The target is a DUF1830 domain-containing protein from Cyanobacteriota.

Target sequence: MDLELSYKRYQLDIPRGIWQEFFAQLTDEHRGRLITVKQLDQELGDFNVLCQKPLFSITYDQPDHSNDLMVTVNRFLGTREAVYAHRIVSPQAVSIVTDEDGAIQSCTITDEDYAQTVISFQFQRLSPPGGF

Starting minibinder sequence: QESEIEKLAEIAIELLEKKEPFKFVPFLIKVLERIAKKFQNSNDPNDDEYKTAIEALLRIYALVKKNKDLRKLFKKLQ

Co-folded model of the target and the binder:
């Protein structure tokens, strides 16, 4: 048995010209799924922007408009209509990581300053209470 | 723009041919369908983006039609 095969991941770079439709479809398929957003900045370090919040939307405005990417979440799972947004200005690259079944694990957005925003899609696993 | 749609189609075709990660292909097809719908409302019948998206979808569907297991999977995912 080869243990590395059980963790096989695929990285796919998403062409810029399709980001608007790509994120619209990603949003439709994952709305309500818990996400964590980390920002990796060479000057400011790594920090969590959002931790385990329900995805509301990810939208990209085209370069001839605002040229930004907006990640919007509900504040709390299942209870409030409050929406919080994280804005990524002038995104330069988008890549995703999937598992072997093609389920998205993460999406990384790199901006012009080479700061990276990593959106992690939490696997929604119903574990027994931690138990022993 | 046209090369970007073709890049997406080539990713989908490569995934279908390698069969890994196979389930991501239906997602890519839906992205291409959004692109086609976006340009479908153009009054310009020579819109290159619409033609490119439709041709990409037809190429992908032709590969799916050749494989019975793929046809069953895609029918379940729609």
């Amino acid at each position: 048995m080869d243990l590395e095969l059980s963790y096989k991941r695929y990285q796919l770079d998403i062409p810029r010209g399709i980001w608007q439709e790509f994120f619209a479809q990603l949003t439709d398929e994952h709305r309500g799924r818990l996400i964590t957003v980390k920002q990796l900045d060479q000057e400011l370090g790594d920090f969590n922007v959002l931790c385990q919040k329900p995805l509301f939307s990810i939208t990209y405005d085209q370069p001839d408009h605002s040229n930004d990417l907006m990640v919007t979440v509900n504040r709390f799972l299942g209870t409030r209509e409050a929406v919080y947004a994280h804005r990524i200005v002038s995104p330069q690259a988008v890549s995703i990581v999937t598992d072997e079944d093609g389920a998205i694990q993460s999406c990384t957005i790199t901006d012009e300053d080479y700061a990276q925003t990593v959106i992690s899609f939490q696997f929604q696993r119903l574990s027994p209470p931690g138990g022993f | 723009q046209e090369s970007e749609i073709e890049k997406l189609a080539e990713i989908a075709i490569e995934l279908l041919e390698k069969k890994e990660p196979f389930k991501f292909v239906p997602f890519l097809i839906k992205v291409l369908e959004r692109i086609a719908k976006k340009f479908q409302n153009s009054n310009d019948p020579n819109d290159d983006e619409y033609k490119t998206a439709i041709e990409a979808l037809l190429r992908i569907y032709a590969l799916v039609k050749k494989n019975k297991d793929l046809r069953k999977l895609f029918k379940k995912l729609q």

All structures and outcomes here are computed predictions, not laboratory measurements.

F24H+F27S+R34H is expected to reduce affinity sharply. In the starting design, binder Phe24 sits against target Leu12, Ile96 and Thr98, binder Phe27 covers target Phe22 and Leu26, and binder Arg34 forms a salt bridge with target Asp28. The mutant cannot be placed reliably, perhaps because the binder's second helix loses hydrophobic surface and a charge pair together.

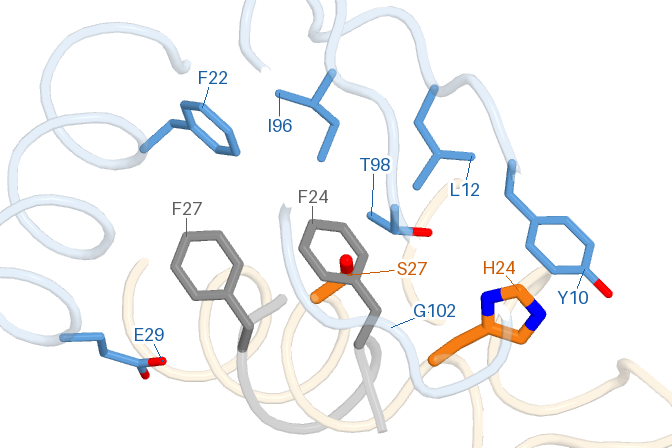
F24H+F27S overlaid on the earlier pose near target Leu12, Phe22 and Ile96, with old side chains gray, new ones orange and target residues blue. These views use one predicted model apiece and draw its polar contacts as dashes; some don't hold up in repeat predictions, and the text doesn't count them.

With K30E alone, predicted affinity falls steeply. Binder Lys30, on the second helix, touches target Gln25 and pairs with target Glu29. No dependable binding mode emerges for the mutant; a likely reason is that glutamate turns this attraction into repulsion.

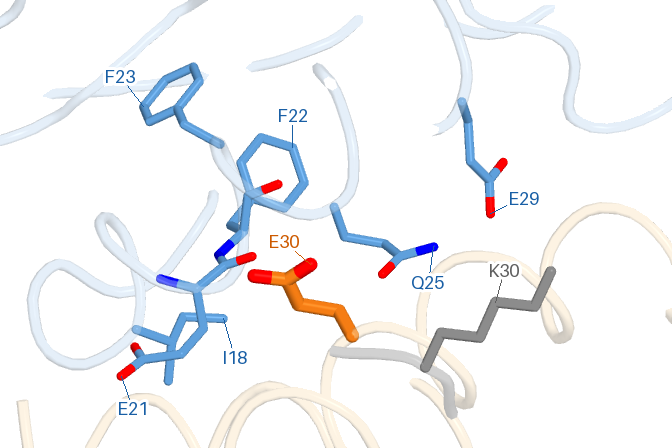
K30E overlaid on the earlier pose near target Gln25 and Glu29.

K23N+K30D+I35H is predicted to destabilize the complex severely. Binder Asn23, Asp30 and His35 gain hydrogen bonds to the target's Asp101 backbone, Gln25 and Glu21, respectively. However, Asp30 puts a negative charge beside target Glu29, and His35 loses the isoleucine's contact with target Ile18. These costs may outweigh the added bonds.

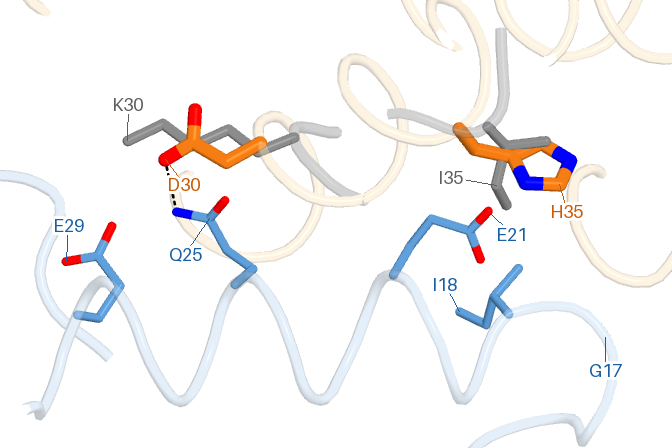
K30D+I35H with target Ile18, Glu21, Gln25 and Glu29.

E4M+F27T+R34K is predicted to diminish binding greatly. Binder Glu4, on the first helix, hydrogen-bonds to the backbone of target Arg16, a role methionine fills poorly. The mutant also gives up the ring at position 27 and the arginine that bonds to both Gln25 and Asp28 of the target. Its placement is uncertain.

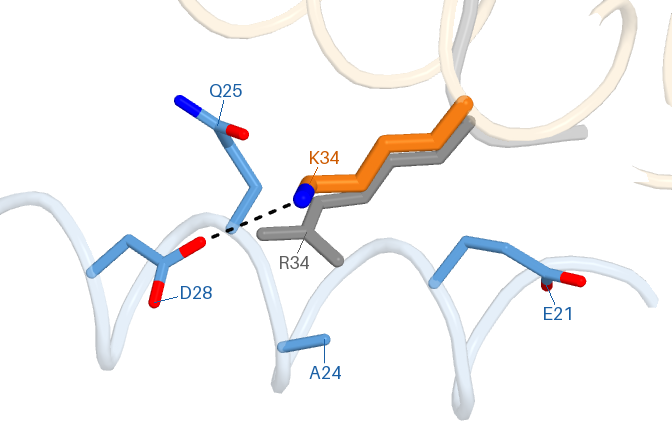
R34K with target Glu21, Ala24, Gln25 and Asp28.

P21D+F24I+R34F is predicted to be very harmful. Binder Pro21, in the loop between the first two helices, rests against target Tyr10 and Gly102. Aspartate there might clash electrostatically with the target's acidic loop, while the other mutations shrink a hydrophobic anchor and remove a salt bridge. There is no trustworthy pose to check this against.

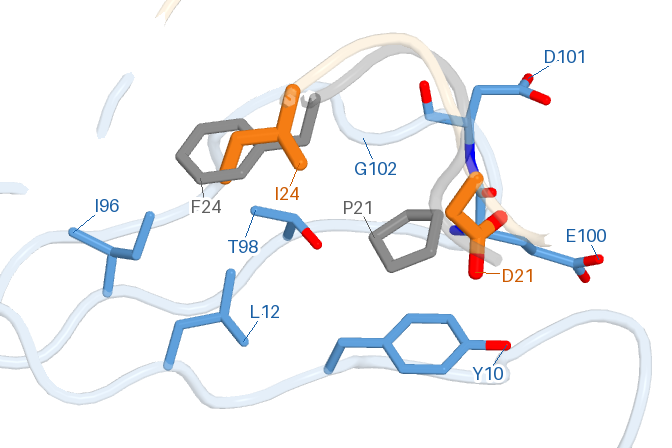
P21D+F24I overlaid on the earlier pose near target Tyr10, Leu12 and Ile96.

Predicted affinity falls heavily for F27Y+R34L+K38V. Binder Arg34 and Lys38 pair with target Asp28 and Glu21, respectively, and neither leucine nor valine can do so. Tyrosine also adds a hydroxyl to a ring already in contact with the target. The new contacts are unresolved, and the starting sequence remains the working design.

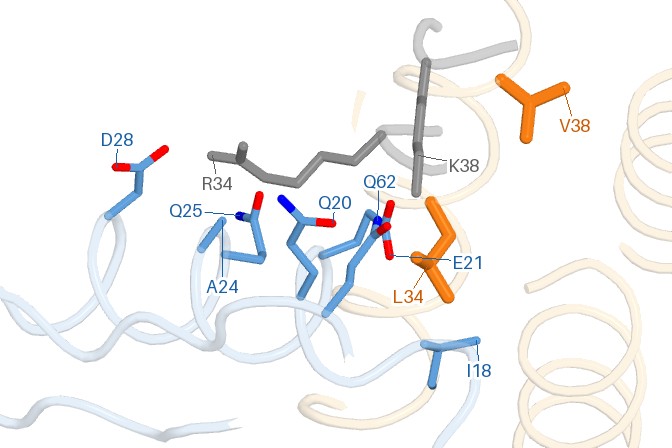
R34L+K38V overlaid on the earlier pose near target Glu21, Gln25 and Asp28.

P21L is expected to enhance affinity. Binder Leu21 keeps the contacts with target Tyr10 and Gly102 and also reaches target Glu100. Next to it, binder Phe22 and Lys23 gain backbone-to-backbone hydrogen bonds with target Asp101, although binder Glu20 and Phe24 lose a little packing. Proline restricts the backbone, so replacing it may let the two loops fit together better. This mutant becomes the working design.

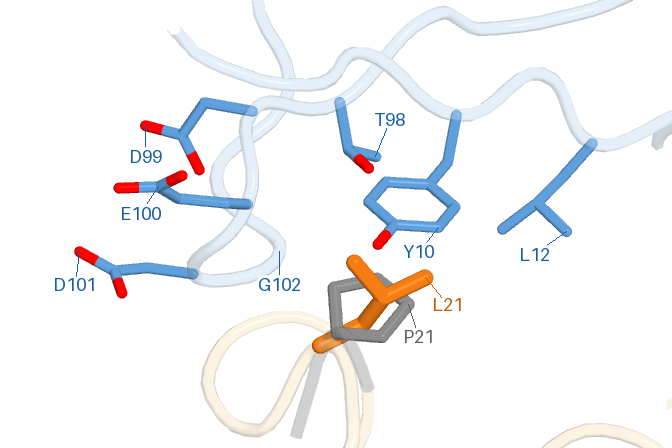
P21L with target Tyr10, Glu100, Asp101 and Gly102.

On that background, Q1S+F27T+K38R is predicted to diminish binding. Binder Ser1 loses the glutamine's hydrogen bond to target Gly17, while binder Arg38 preserves the salt bridge with target Glu21. Binder Thr27 hydrogen-bonds to target Glu29 but gives up the ring's contacts with target Phe22, Gln25, Leu26 and Ile104. Lost packing is a plausible cause, though the mutations are not separated.

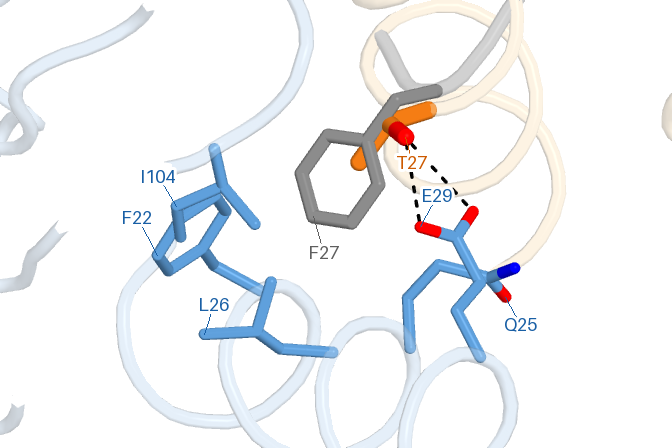
F27T with target Phe22, Leu26, Glu29 and Ile104.

Q1I+V31G+R34K is expected to reduce affinity drastically. Binder Val31 lies against target Glu21, Phe22 and Gln25. Glycine removes that side chain and tends to loosen helices, while the other mutations may disturb hydrogen bonds to target Gly17 and Gln25. The mutant has no well-defined position on the target.

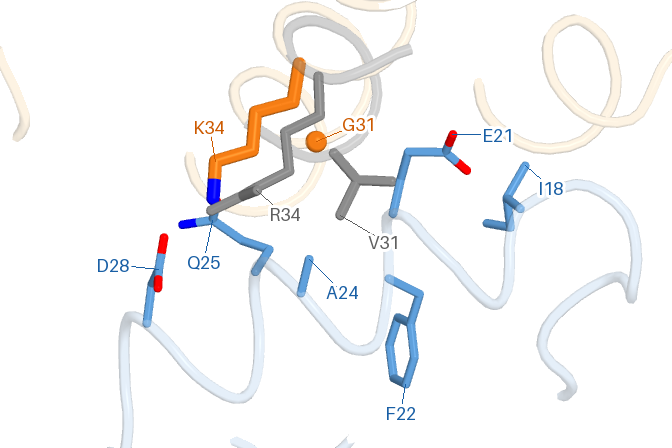
V31G+R34K overlaid on the earlier pose near target Phe22, Gln25 and Asp28.

F27K+K30Y+K38F is predicted to destabilize the complex strongly. It puts a charge where binder Phe27 meets hydrophobic target Phe22, Leu26 and Ile104, and puts rings where binder lysines meet target Glu29 and Glu21. The chemistry appears mismatched in both directions, although the mutant's own contacts cannot be established.

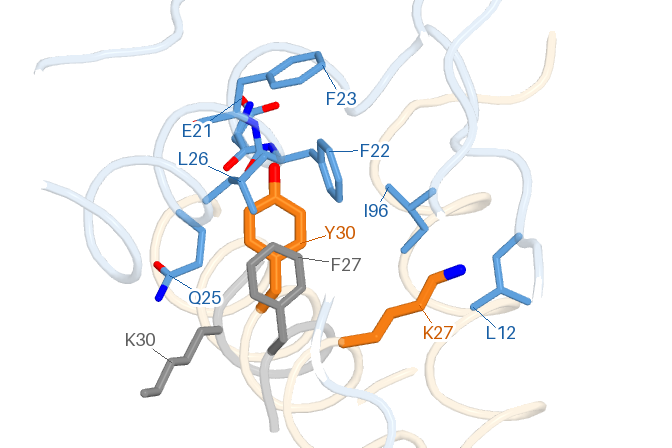
F27K+K30Y overlaid on the earlier pose near target Phe22, Gln25 and Leu26.

With V31A by itself, predicted affinity falls sharply. Alanine suits a helix, so the likelier problem is the loss of valine's two methyl groups against target Glu21, Phe22 and Gln25. No reliable pose results, suggesting that this working design depends on that packing.

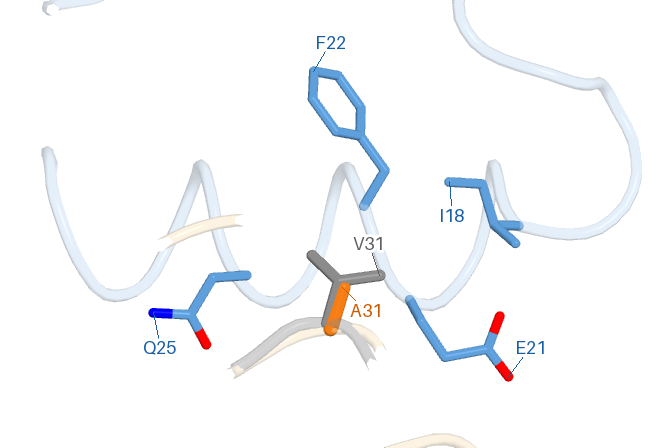
V31A with target Ile18, Glu21, Phe22 and Gln25.

L21I+K23N+R34V is predicted to be highly harmful. Binder Leu21 and Lys23 lie along the target loop around Asp101, where differently shaped side chains could upset the backbone pairing. Valine also cannot reproduce the polar bonds of binder Arg34. With the mutant's placement unclear, any of the three could be responsible.

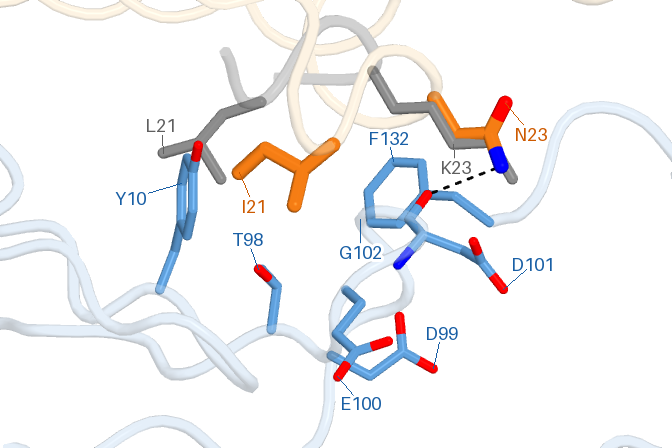
L21I+K23N with target Tyr10, Glu100, Asp101 and Gly102.

E4D+L8F+F27T is predicted to boost binding. Where binder Leu8 touches only target Ile18, Phe8 spreads across target Ile14, Pro15, Ile18 and Phe22. Binder Asp4 retains the hydrogen bond to the target's Gly17 backbone. Binder Thr27 again trades broad packing for a hydrogen bond with target Glu29, and binder Phe24 picks up target Phe22 and Thr98 while losing its bond to target Gly102 and its contact with target Ile104.

Since the earlier mutants containing F27T fare poorly, the new ring at position 8 may compensate for the one removed at 27, but no mutant isolates it. All three mutations enter the working design.

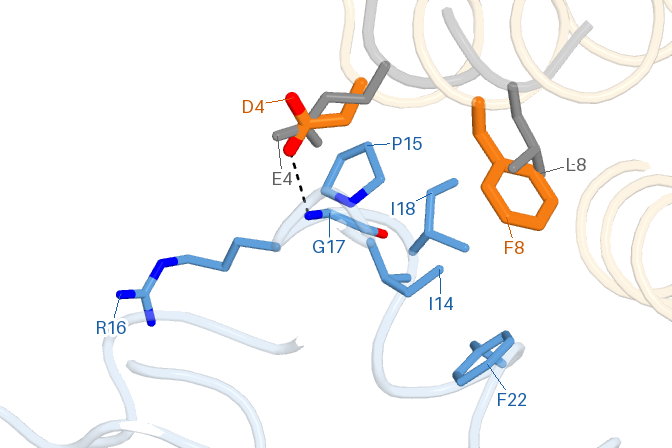
E4D+L8F with target Ile14, Pro15, Gly17, Ile18 and Phe22.

Predicted affinity rises with I11M+V31A+I35L. Binder Ile11 only grazes target Leu12 and Asp13, whereas the longer Met11 settles against Leu12. Binder Ala31 meets target Ile18 and Phe22, giving up valine's contacts with target Glu21 and Gln25. Binder Leu35 keeps target Glu21 but lets go of Ile18. Elsewhere, binder Asp4 and Lys38 gain hydrogen bonds to the target's Arg16 backbone and Gln20, respectively.

V31A, so costly earlier on its own, is accommodated here, perhaps because Phe8 and the other new side chains change how the helices sit on the target. The working design takes all three mutations.

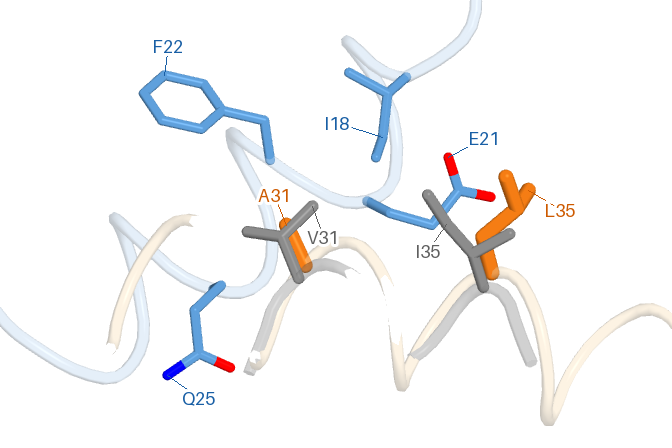
V31A+I35L with target Ile18, Glu21, Phe22 and Gln25.

A12T+N41R+D69E is predicted to be harmless, with no clear gain. These binder positions, on the first, second and fourth helices, make no lasting contact with the target before or after mutation. Some packing shifts around target Ile18 and Phe22, apparently to little effect. The mutations are not kept.

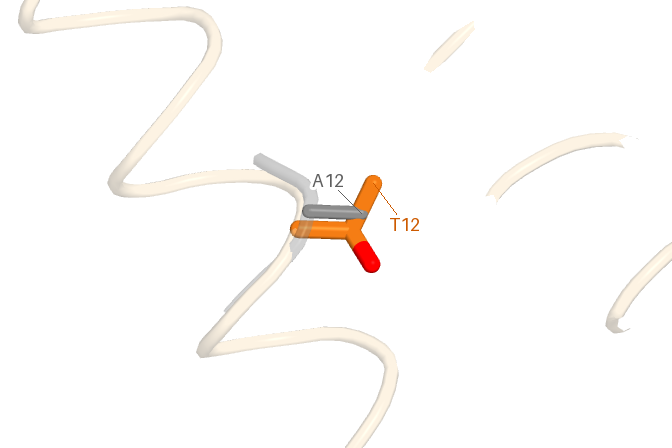
A12T, with no target residue near enough to draw.

A12T alone leaves predicted affinity essentially unchanged. Neither alanine nor threonine engages the target steadily. Binder Phe8 loses its contact with target Phe22, and binder Lys38 its hydrogen bond to target Gln20, but these losses do not show in the outcome. The working design stays as it is.

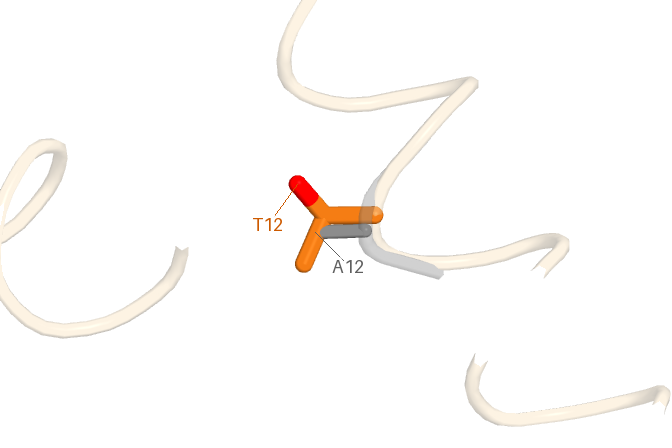
The single mutation A12T, with no target residue within drawing range.

The best design overall carries E4D+L8F+I11M+P21L+F27T+V31A+I35L. It is predicted to bind far better than the starting design, with a confidently modelled interface.

Final sequence: QESDIEKFAEMAIELLEKKELFKFVPTLIKALERLAKKFQNSNDPNDDEYKTAIEALLRIYALVKKNKDLRKLFKKLQ

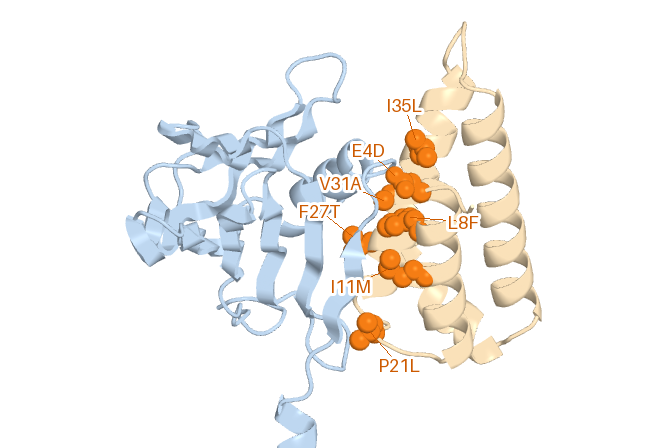
The final complex, with the target pale blue, the binder pale orange and side chains that differ from the start as orange spheres.

The predictions favor a binder that covers the target's hydrophobic surface around Leu12, Ile18, Phe22 and Ile96. Aromatic rings at binder positions 8 and 24 provide the broadest coverage, supported by nonpolar side chains at 11, 15 and 32. At one edge, leucine is preferred to proline at binder position 21, with the adjoining backbone bonded to target Asp101. At the other, an acidic residue at binder position 4 bonds to the target backbone at Arg16 and Gly17.

Along the target's acidic helix, the predictions favor positive charge: binder Arg34 opposite target Asp28, and binder Lys38 opposite target Glu21. Every mutant lacking Arg34 fares much worse, although none changes it alone. Negative charge at binder position 30, near target Glu29, is best avoided, even though Lys30 no longer forms that salt bridge in the final model. Small side chains at binder positions 27 and 31 are favored only in combinations that add hydrophobic packing elsewhere, so avoid shrinking them without that support.